# Fitting an antibody to a bacterial S4 domain

The surface this antibody covers is a patch of strands and loops, edged by a little helix, on a bacterial RNA-binding S4 domain-containing protein. It mixes lysines and glutamines with hydrophobic side chains, and its loop glycines leave stretches of backbone exposed.

The target sequence: MRLDQFLQKTGIVKRRSLAKEICDRGQVEIGGRSAKAAHEVSPKDILKVKFHDRRCTYTVLGIPQGNVKKEDRVKYAQLTSEERFHEE

The starting binder, an antibody Fv with heavy and light variable domains: VH: DVQLVESGGGLVQPGGSRKLSCAASGFSFSSYIMHWVRQAPEMGLEWVAYIGLGPGSAYYGDTVKGRFTISRDNPKNTLFLQMTSLRSEDTAMYYCARAGYDGGIPIFALQYWGQGTSVTVSS VL: NIMLTQSPSSLAVSAGERVTMSCKSTQSLLQSDDNYNYLAWYQQKPGQSPKLLIYWASTRASGVPDRFTGSGSGTDFTLTINSVQPEDLAVYYCHQSLKLDTFGGGTKLEIK

Modelled complex:
């Protein structure tokens, strides 16, 4: 599954187009490097996602095979760390 | 207390099928990655499969892929292993195991184990 | 697939001695994003199920005695028992969980 699709299906990002945009801006890191929107996500990957007010770390628990119900979103990506920006 | 109890083992002929069960209690079953691990007589541990939390999150070792299916029934707190096309090398003790957490972070190690159920594939 | 090689395959020591055993991986087990090595150690006593001793290469699981120490990083890992007790008679397995799961072949510890 593409990274932009994964981010949207798991609800980390509201829209697929926004997910692609933040990947293109280098706001998503995997393996210490910016990840492209087309990157194939694997189980046990760690995603570091930068939002405007915080940086969130997610552990990939599994890859969805289709549509994801809202209640099932946490079953595929677990928030393991959150660092809020205070300055800079 | 966390408990995992395997059942459904026994004697089966080559080419046969068998479904193992693991009854879980003492934890929120639907919140944990579950594994099957086997051990042939006088041999080491071999990872068989794990199942994640969401649909389609099943993964298998190369020696069982295409023949075994891991599944879970969360309302019944039960893990399953459907085995088909059984071979003599599938003879083993089959363990159910639960993945662990440290401070809410997945450690991907097997924190709790059942007692095992024995499967013997013999003509 | 990541392969794990344990050595020695067996050893025998007297109670009170220090024991070391090795687990070597064909690929690095270090997850660069969280800086953990996804390597665990299990103890299996005769007739019993395996028991988790160490995860993340060096973190003792709850209830595991201080004499058990895990060390190493990347591809080379060691389990040390600082003063072997009679109840430590077991086979010890390493396990990687970075890419699916793999067990080593085990090290059998006997007490003279």
């Amino acid at each position: 599954m593409r990274l932009d699709q994964f981010l949207q299906k798991t609800g980390i990002v509201k829209r697929r187009s926004l997910a692609k945009e933040i990947c293109d801006r280098g706001q998503v890191e995997i393996g210490g490097r910016s990840a492209k929107a087309a990157h194939e996500v694997s189980p046990k990957d760690i995603l570091k996602v930068k939002f405007h007010d915080r940086r969130c770390t997610y552990t990939v628990l599994g890859i969805p095979q289709g549509n994801v119900k809202k209640e099932d979103r946490v079953k595929y990506a677990q928030l393991t760390s959150e660092e809020r920006f205070h300055e800079e | 207390d966390v408990q995992l109890v395997e059942s459904g083992g026994g004697l089966v002929q080559p080419g046969g099928s068998r479904k193992l069960s693991c009854a879980a209690s003492g934890f929120s079953f639907s919140s944990y990655i579950m594994h099957w691990v086997r051990q042939a007589p006088e041999m080491g541990l071999e990872w068989v499969a794990y199942i994640g939390l969401g649909p389609g999150s099943a993964y298998y070792g190369d020696t069982v892929k295409g023949r075994f299916t891991i599944s879970r029934d969360n309302p019944k707190n039960t893990l399953f292993l459907q085995m088909t096309s059984l071979r003599s090398e599938d003879t083993a003790m089959y363990y159910c195991a639960r993945a662990g957490y440290d401070g809410g972070i997945p450690i991907f190690a097997l924190q709790y184990w059942g007692q095992g159920t024995s499967v013997t594939v013999s003509s | 697939n990541i392969m794990l090689t344990q050595s020695p395959s067996s050893l025998a020591v007297s109670a009170g001695e220090r024991v070391t055993m090795s687990c070597k991986s064909t690929q690095s087990l270090l997850q660069s994003d969280d800086n953990y090595n996804y390597l665990a150690w299990y103890q299996q006593k005769p007739g019993q199920s395996p028991k988790l001793l160490i995860y993340w290469a060096s973190t003792r699981a709850s209830g595991v005695p201080d004499r058990f120490t895990g060390s190493g990083s990347g591809t080379d890992f060691t389990l040390t028992i600082n003063s072997v007790q009679p109840e430590d008679l077991a086979v010890y397995y390493c396990h990687q969980s970075l890419k699916l799961d793999t067990f080593g072949g085990g090290t059998k510890l006997e007490i003279k």

Residues are numbered sequentially along each chain, not by an antibody numbering scheme. Every structure and every shift in binding here comes from computation, not measurement.

In the starting model, the CDR-H2 loop reaches target P43, K44, K75 and Y76, while CDR-H3 meets target K44, T59 and Q78. On the light side, CDR-L1 covers target G31, G32, I46 and K48, and CDR-L3 holds target K44 through backbone hydrogen bonds and a salt bridge from light D101. Each round mutates the best design so far, called the parent, and is judged against it.

Round 1. The prediction for heavy S57M, in summary: a setback. The serine, in CDR-H2, only grazes target G62, I63 and Y76, whereas methionine rests against target L61, G62 and Y76. More contact does not help here, perhaps because a long, flexible side chain is costly to fit into this spot. The serine stays.

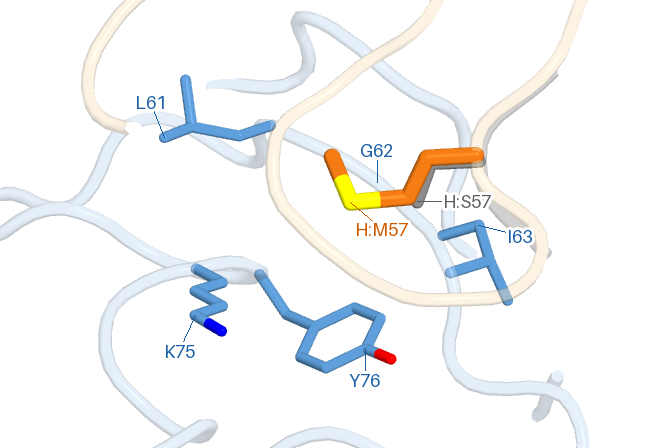
Heavy S57M, with the old side chain in gray, the new one in orange, and target L61, G62, I63, K75 and Y76 in blue. These views use one predicted model apiece and draw its polar contacts as dashes; the discussion ignores those that don't recur across predictions.

Round 2. The computed binding outcome for heavy Y101K with light D33F, compared with the parent, is a wash. In CDR-H3, the tyrosine brushes target Q78, and the lysine finds no lasting partner. In CDR-L1, phenylalanine gives up the aspartate's hydrogen bonds, including those to the backbone of target G31 and G32, and spreads across target E29 through G32, I46 and K48. Broader packing may offset the lost bonds, though the two mutations could also mask each other. Neither is kept.

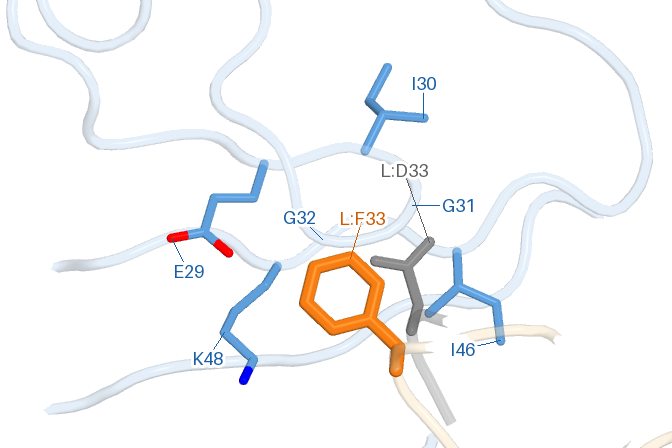
Light D33F beside target E29, I30, G31, G32, I46 and K48.

Round 3. Under heavy S57V, the predicted affinity moves upward. Valine turns the serine's glancing approach into real contact with target G62 and Y76, and nearby heavy P55 gains contact with target D72. Methionine also reaches target G62 and Y76, so the difference probably lies in shape: valine is short, branched and has little flexibility to lose. This design becomes the parent.

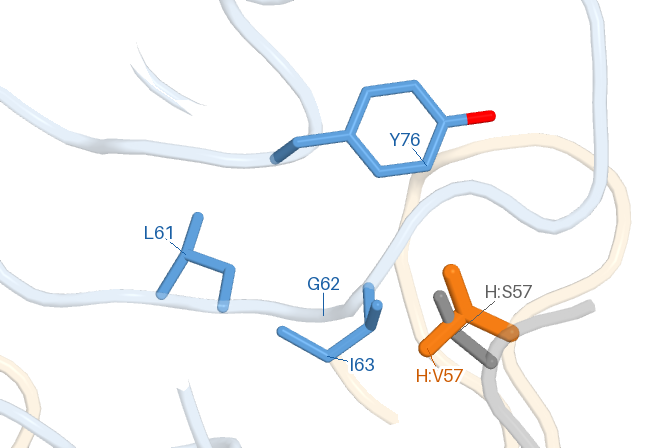
Heavy S57V with target L61, G62, I63 and Y76.

Round 4. In short, heavy Y59F is a large predicted setback. Both rings lie against target P43 from CDR-H2, so that contact does not explain the drop. The only chemical difference is the tyrosine's hydroxyl, which suggests a polar role for the tip of the ring. The parent keeps its tyrosine.

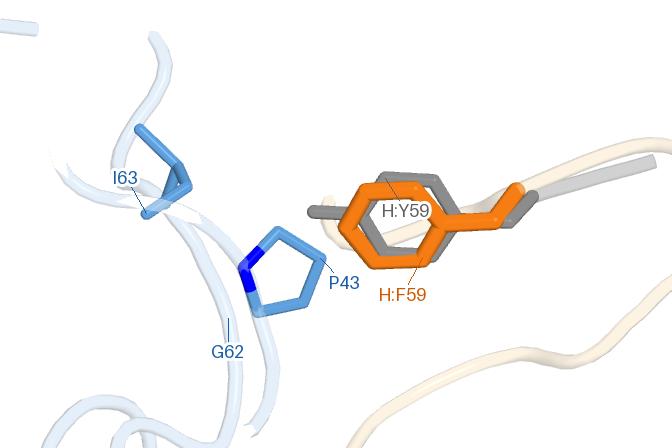
Heavy Y59F near target P43, G62 and I63.

Round 5. Measured against the parent only in the model, the outcome for light S32L is a gain. This CDR-L1 serine hardly reaches target G31, while leucine settles onto it. Glycine has no side chain to shield its backbone, and a medium-sized nonpolar group plausibly makes a good cover. The leucine is carried forward alongside heavy V57.

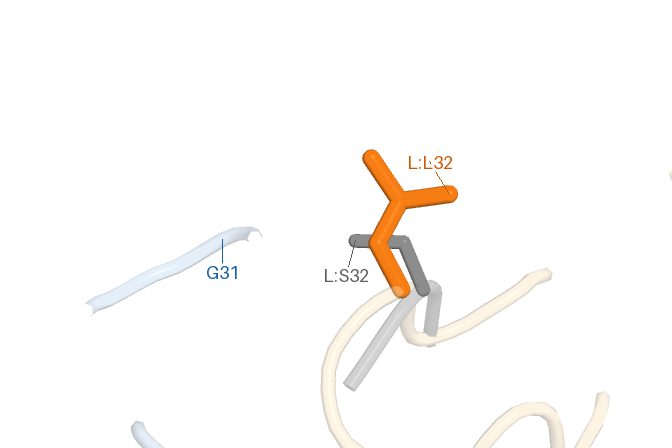
Light S32L next to target G31.

Round 6. With light L32W, the expected affinity moves downward. Tryptophan sits on target G31 as leucine does and picks up no new partner. Its double ring may simply be more bulk than this small patch can use, and leucine remains.

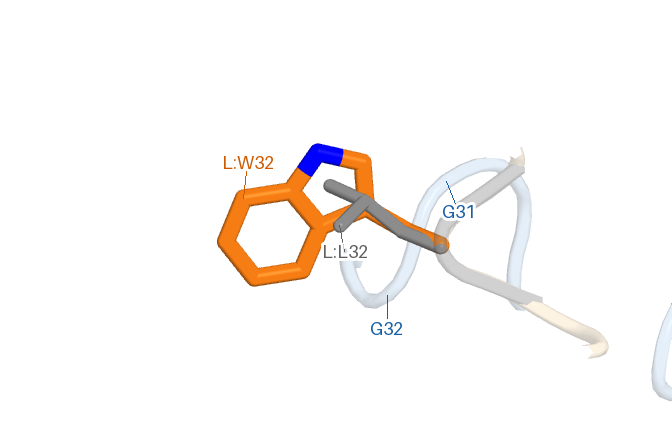
Light L32W beside target G31 and G32.

Round 7. The summary for heavy G54N is a large computed setback. The CDR-H2 glycine skims target K75 and Y76. Asparagine both contacts and hydrogen-bonds to target Y76, but its neighbor, heavy P55, loses its own packing and backbone hydrogen bond with that tyrosine. The new bond seems to come at the price of a better arrangement, and the mutation is dropped.

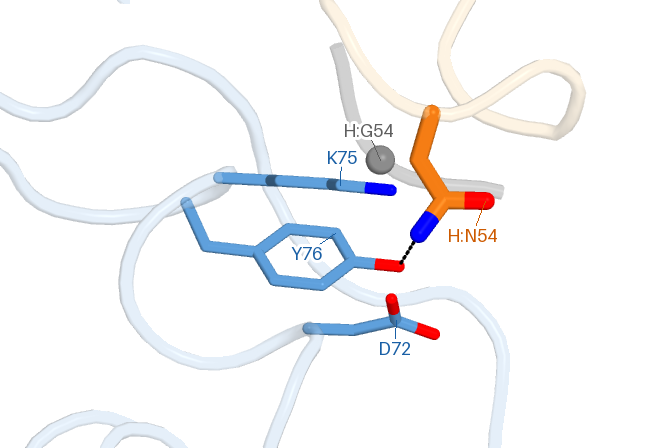
Heavy G54N with target D72, K75 and Y76.

Round 8. The predicted binding outcome for heavy G54P, relative to the parent, is a large loss. Where glycine makes only faint contact, the new proline's backbone bonds to target Y76, and heavy P55 loses that role. Heavy V57 comes off target G62 and Y76, while heavy L53 and F108 meet target L61. Proline restricts the backbone far more than glycine, so it probably forces the loop to sit differently. Glycine stays.

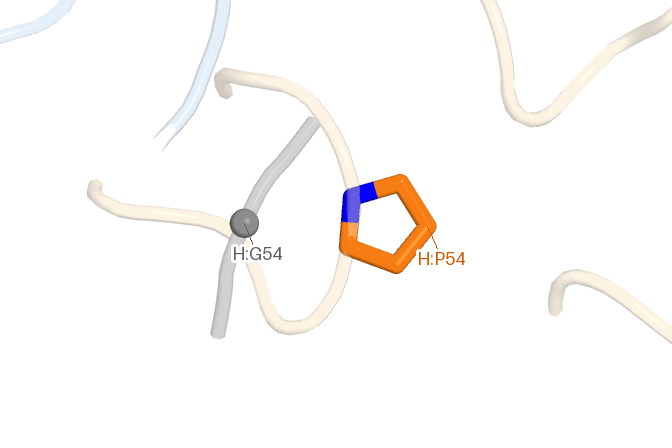
Heavy G54P, with the old binder laid onto the new pose and no target residue near enough to draw.

Round 9. Under heavy L53A, the modelled affinity falls sharply. Alanine still touches target K75 from CDR-H2, but it offers much less surface than leucine to the lysine's long hydrocarbon stem. Across the interface, light L32 also loses target G31, hinting that heavy L53 helps set how the whole antibody rests. The parent is unchanged.

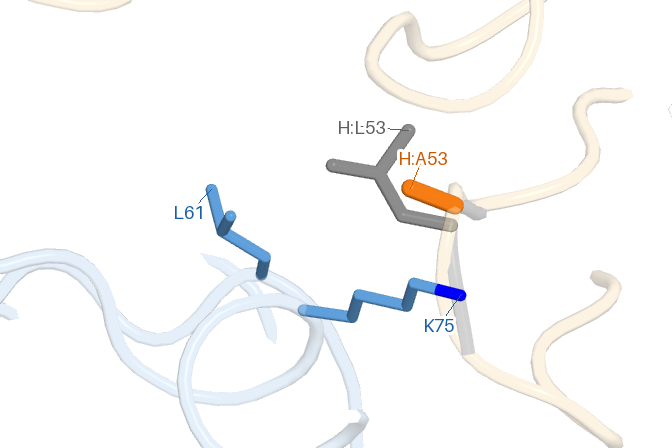
Heavy L53A near target L61 and K75.

Round 10. Taken together, heavy Y50Q and light Q31L are a major predicted setback. In the parent, heavy Y50 in CDR-H2 leans on target K44, and light Q31 in CDR-L1 leans on target I46. The mutant cannot be placed reliably on the target, so there are no new contacts to read. Losing an aromatic ring beside the lysine is a plausible cause, but neither mutation is tested alone. Both are discarded.

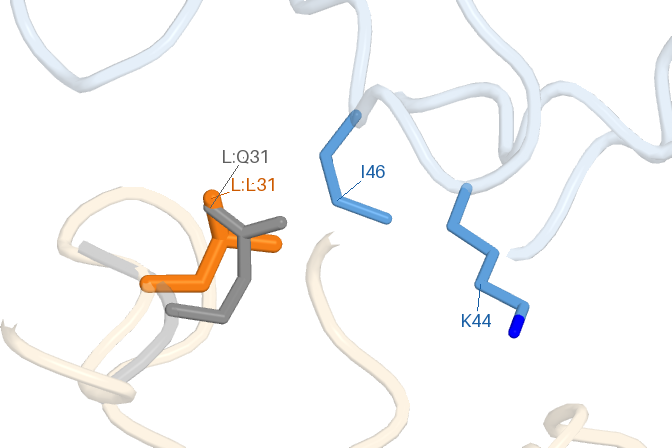
Light Q31L with target K44 and I46.

Round 11. Set against the parent, heavy G54Y gives a large loss in computed binding. Tyrosine makes far more contact than glycine, lying against target D72, K75 and Y76. Yet heavy P55 loses its packing and backbone hydrogen bond with target Y76. Asparagine, proline and tyrosine all cost that same bond, which suggests the loop needs glycine here to hold its shape. Glycine is retained.

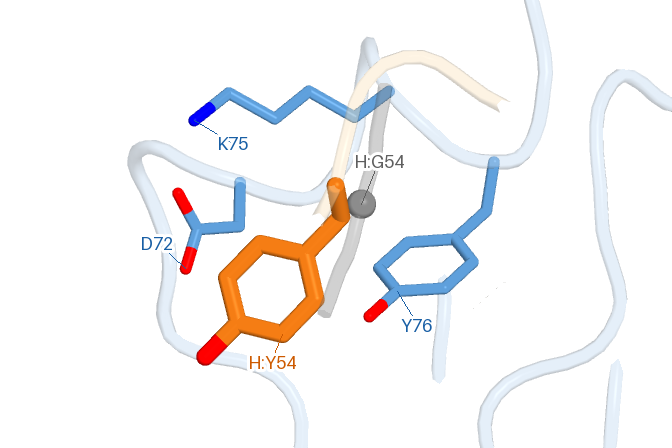
Heavy G54Y beside target D72, K75 and Y76.

Round 12. Under light L32F, the predicted affinity hardly moves. Phenylalanine extends leucine's contact with target G31 to G32 as well, while light D33 stops resting against target G31. The effects may cancel. This position seems to tolerate a single ring better than tryptophan's double one, but the parent keeps leucine.

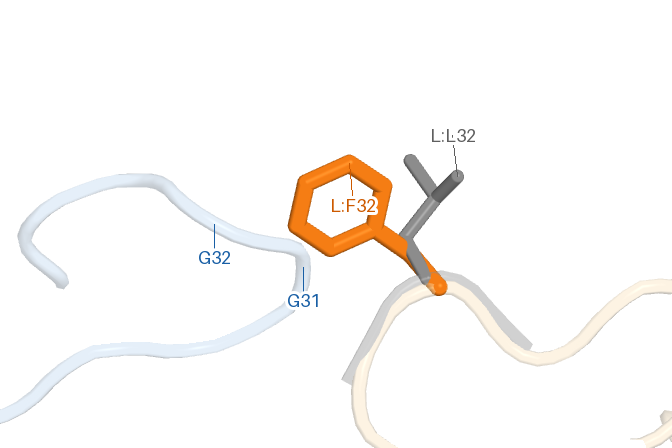
Light L32F next to target G31 and G32.

Round 13. The modelled verdict on heavy P106F: a setback. The CDR-H3 proline lies against target Q78, whereas phenylalanine meets target L61 instead. Light D33 also shifts its packing from target G31 to K48. Leaving the glutamine, losing proline's stiffness, or both could account for the result, and the mutation is not kept.

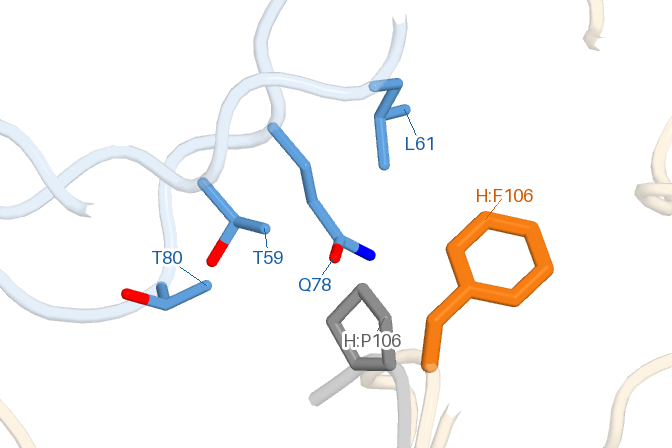
Heavy P106F among target T59, L61, Q78 and T80.

Round 14. The expected binding outcome for heavy P55M with light S97W, compared with the parent, is a large loss. Methionine abandons the proline's hold on target Y76 for target I63, P64 and Q65, bonding backbone to backbone with I63. In CDR-L3, tryptophan loses the backbone hydrogen bond that serine makes to target K44 and scarcely reaches that lysine. Heavy I33 and L53 engage target L61, while heavy V57 and Y59 lose their usual packing. The interface appears to slip into a poorer fit, though the blame cannot be divided. Neither mutation survives.

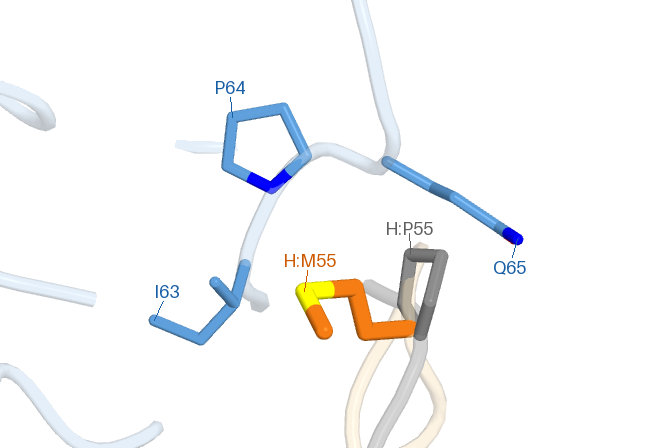
Heavy P55M with target I63, P64 and Q65, the old binder laid onto the new pose.

Round 15. Under heavy G56S and heavy Y101H, the computed affinity drops steeply. In CDR-H2, serine only brushes target Q65, just as glycine does. In CDR-H3, histidine loses the tyrosine's faint touch on target Q78, and elsewhere light L32 leaves target G31. These small changes do not explain so large a drop. Heavy G56 may be another glycine needed for loop shape, but the pair does not isolate it. The parent stands.

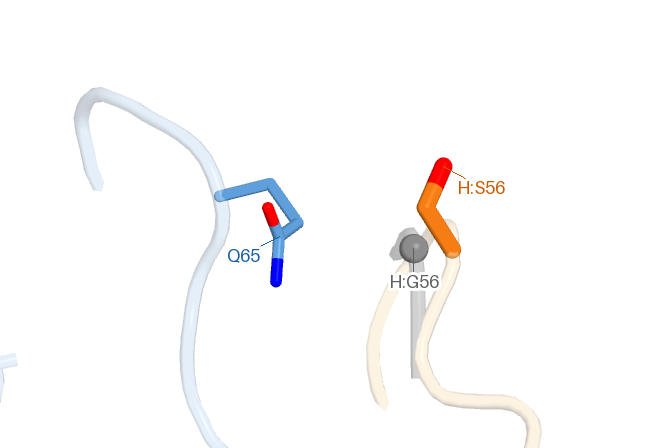
Heavy G56S near target Q65.

Round 16. In summary, heavy V57F is a large predicted setback. Valine fits against target G62 and Y76, but with phenylalanine the model finds no trustworthy binding arrangement. Together with the serine and methionine results, this points to a small space that suits a compact hydrophobic group and little more. Valine stays.

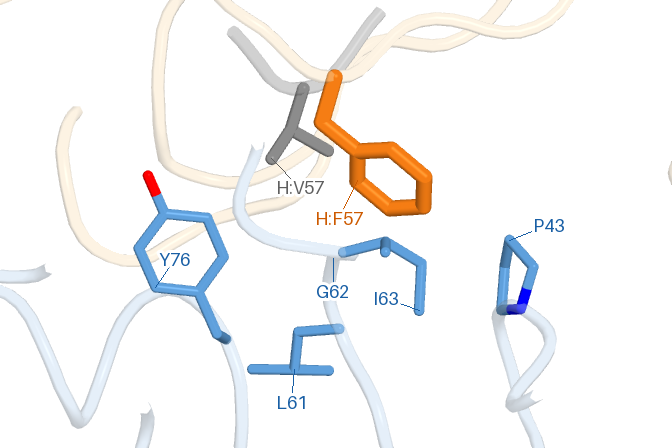
Heavy V57F with target P43, L61, G62, I63 and Y76.

Round 17. The predicted binding outcome for light Q31D with light D33T, relative to the parent, is a gain. Light D31 keeps the glutamine's contact with target I46. Light T33 preserves the hydrogen bonds to the backbone of target G31 and G32 and the contact with target I46, and it rests against target K48 in place of a backbone hydrogen bond. Light L32 loses its contact with target G31. Threonine's hydroxyl and methyl may suit this half-polar patch while the relocated aspartate preserves the loop's charge, but the credit belongs to the pair. Both are kept.

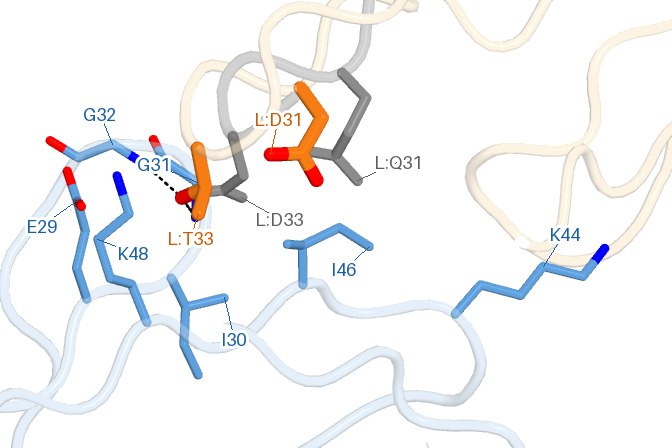
Light D33T and Q31D with target E29, I30, G31, G32, K44, I46 and K48.

The best design overall carries heavy S57V and light Q31D, S32L and D33T. It is predicted to bind far better than the start, and its interface is modelled with confidence.

Its sequence: VH: DVQLVESGGGLVQPGGSRKLSCAASGFSFSSYIMHWVRQAPEMGLEWVAYIGLGPGVAYYGDTVKGRFTISRDNPKNTLFLQMTSLRSEDTAMYYCARAGYDGGIPIFALQYWGQGTSVTVSS VL: NIMLTQSPSSLAVSAGERVTMSCKSTQSLLDLTDNYNYLAWYQQKPGQSPKLLIYWASTRASGVPDRFTGSGSGTDFTLTINSVQPEDLAVYYCHQSLKLDTFGGGTKLEIK

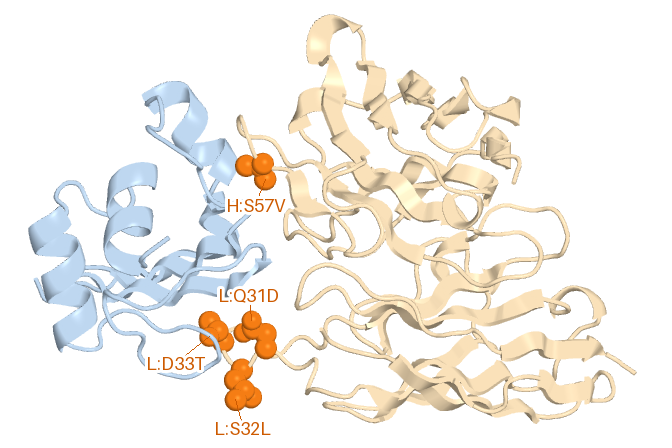
The whole final complex, with the target in pale blue, the binder in pale orange, and side chains that differ from the start as orange spheres.

So what does this target want from a binder? The predictions favor a CDR-H2 that keeps its shape against target K75 and Y76: leucine at heavy 53, glycine at heavy 54, and a heavy P55 whose backbone can bond to the tyrosine. Heavy 57 does best with a small, branched hydrophobic side chain. Heavy 59 favors tyrosine, whose hydrogen bond to the backbone of target I63 in the final model offers a likely reason why phenylalanine falls short.

In that model, target K44 stays surrounded by the rings of heavy Y50 and F108, the backbone of light S97 and the charge of light D101, although none of these is tested alone. Heavy G104 and P106 hold target Q78. CDR-L1 is more forgiving, favoring leucine or phenylalanine at light 32, and aspartate at light 31 paired with threonine at light 33 over target I46 and the glycine loop.

The predictions disfavor replacing heavy G54, trimming heavy L53, removing the hydroxyl of heavy Y59, and adding bulk at heavy 57 or 106 or a tryptophan at light 32. Above all, they disfavor new contacts that come at the cost of the backbone hydrogen bond between heavy P55 and target Y76.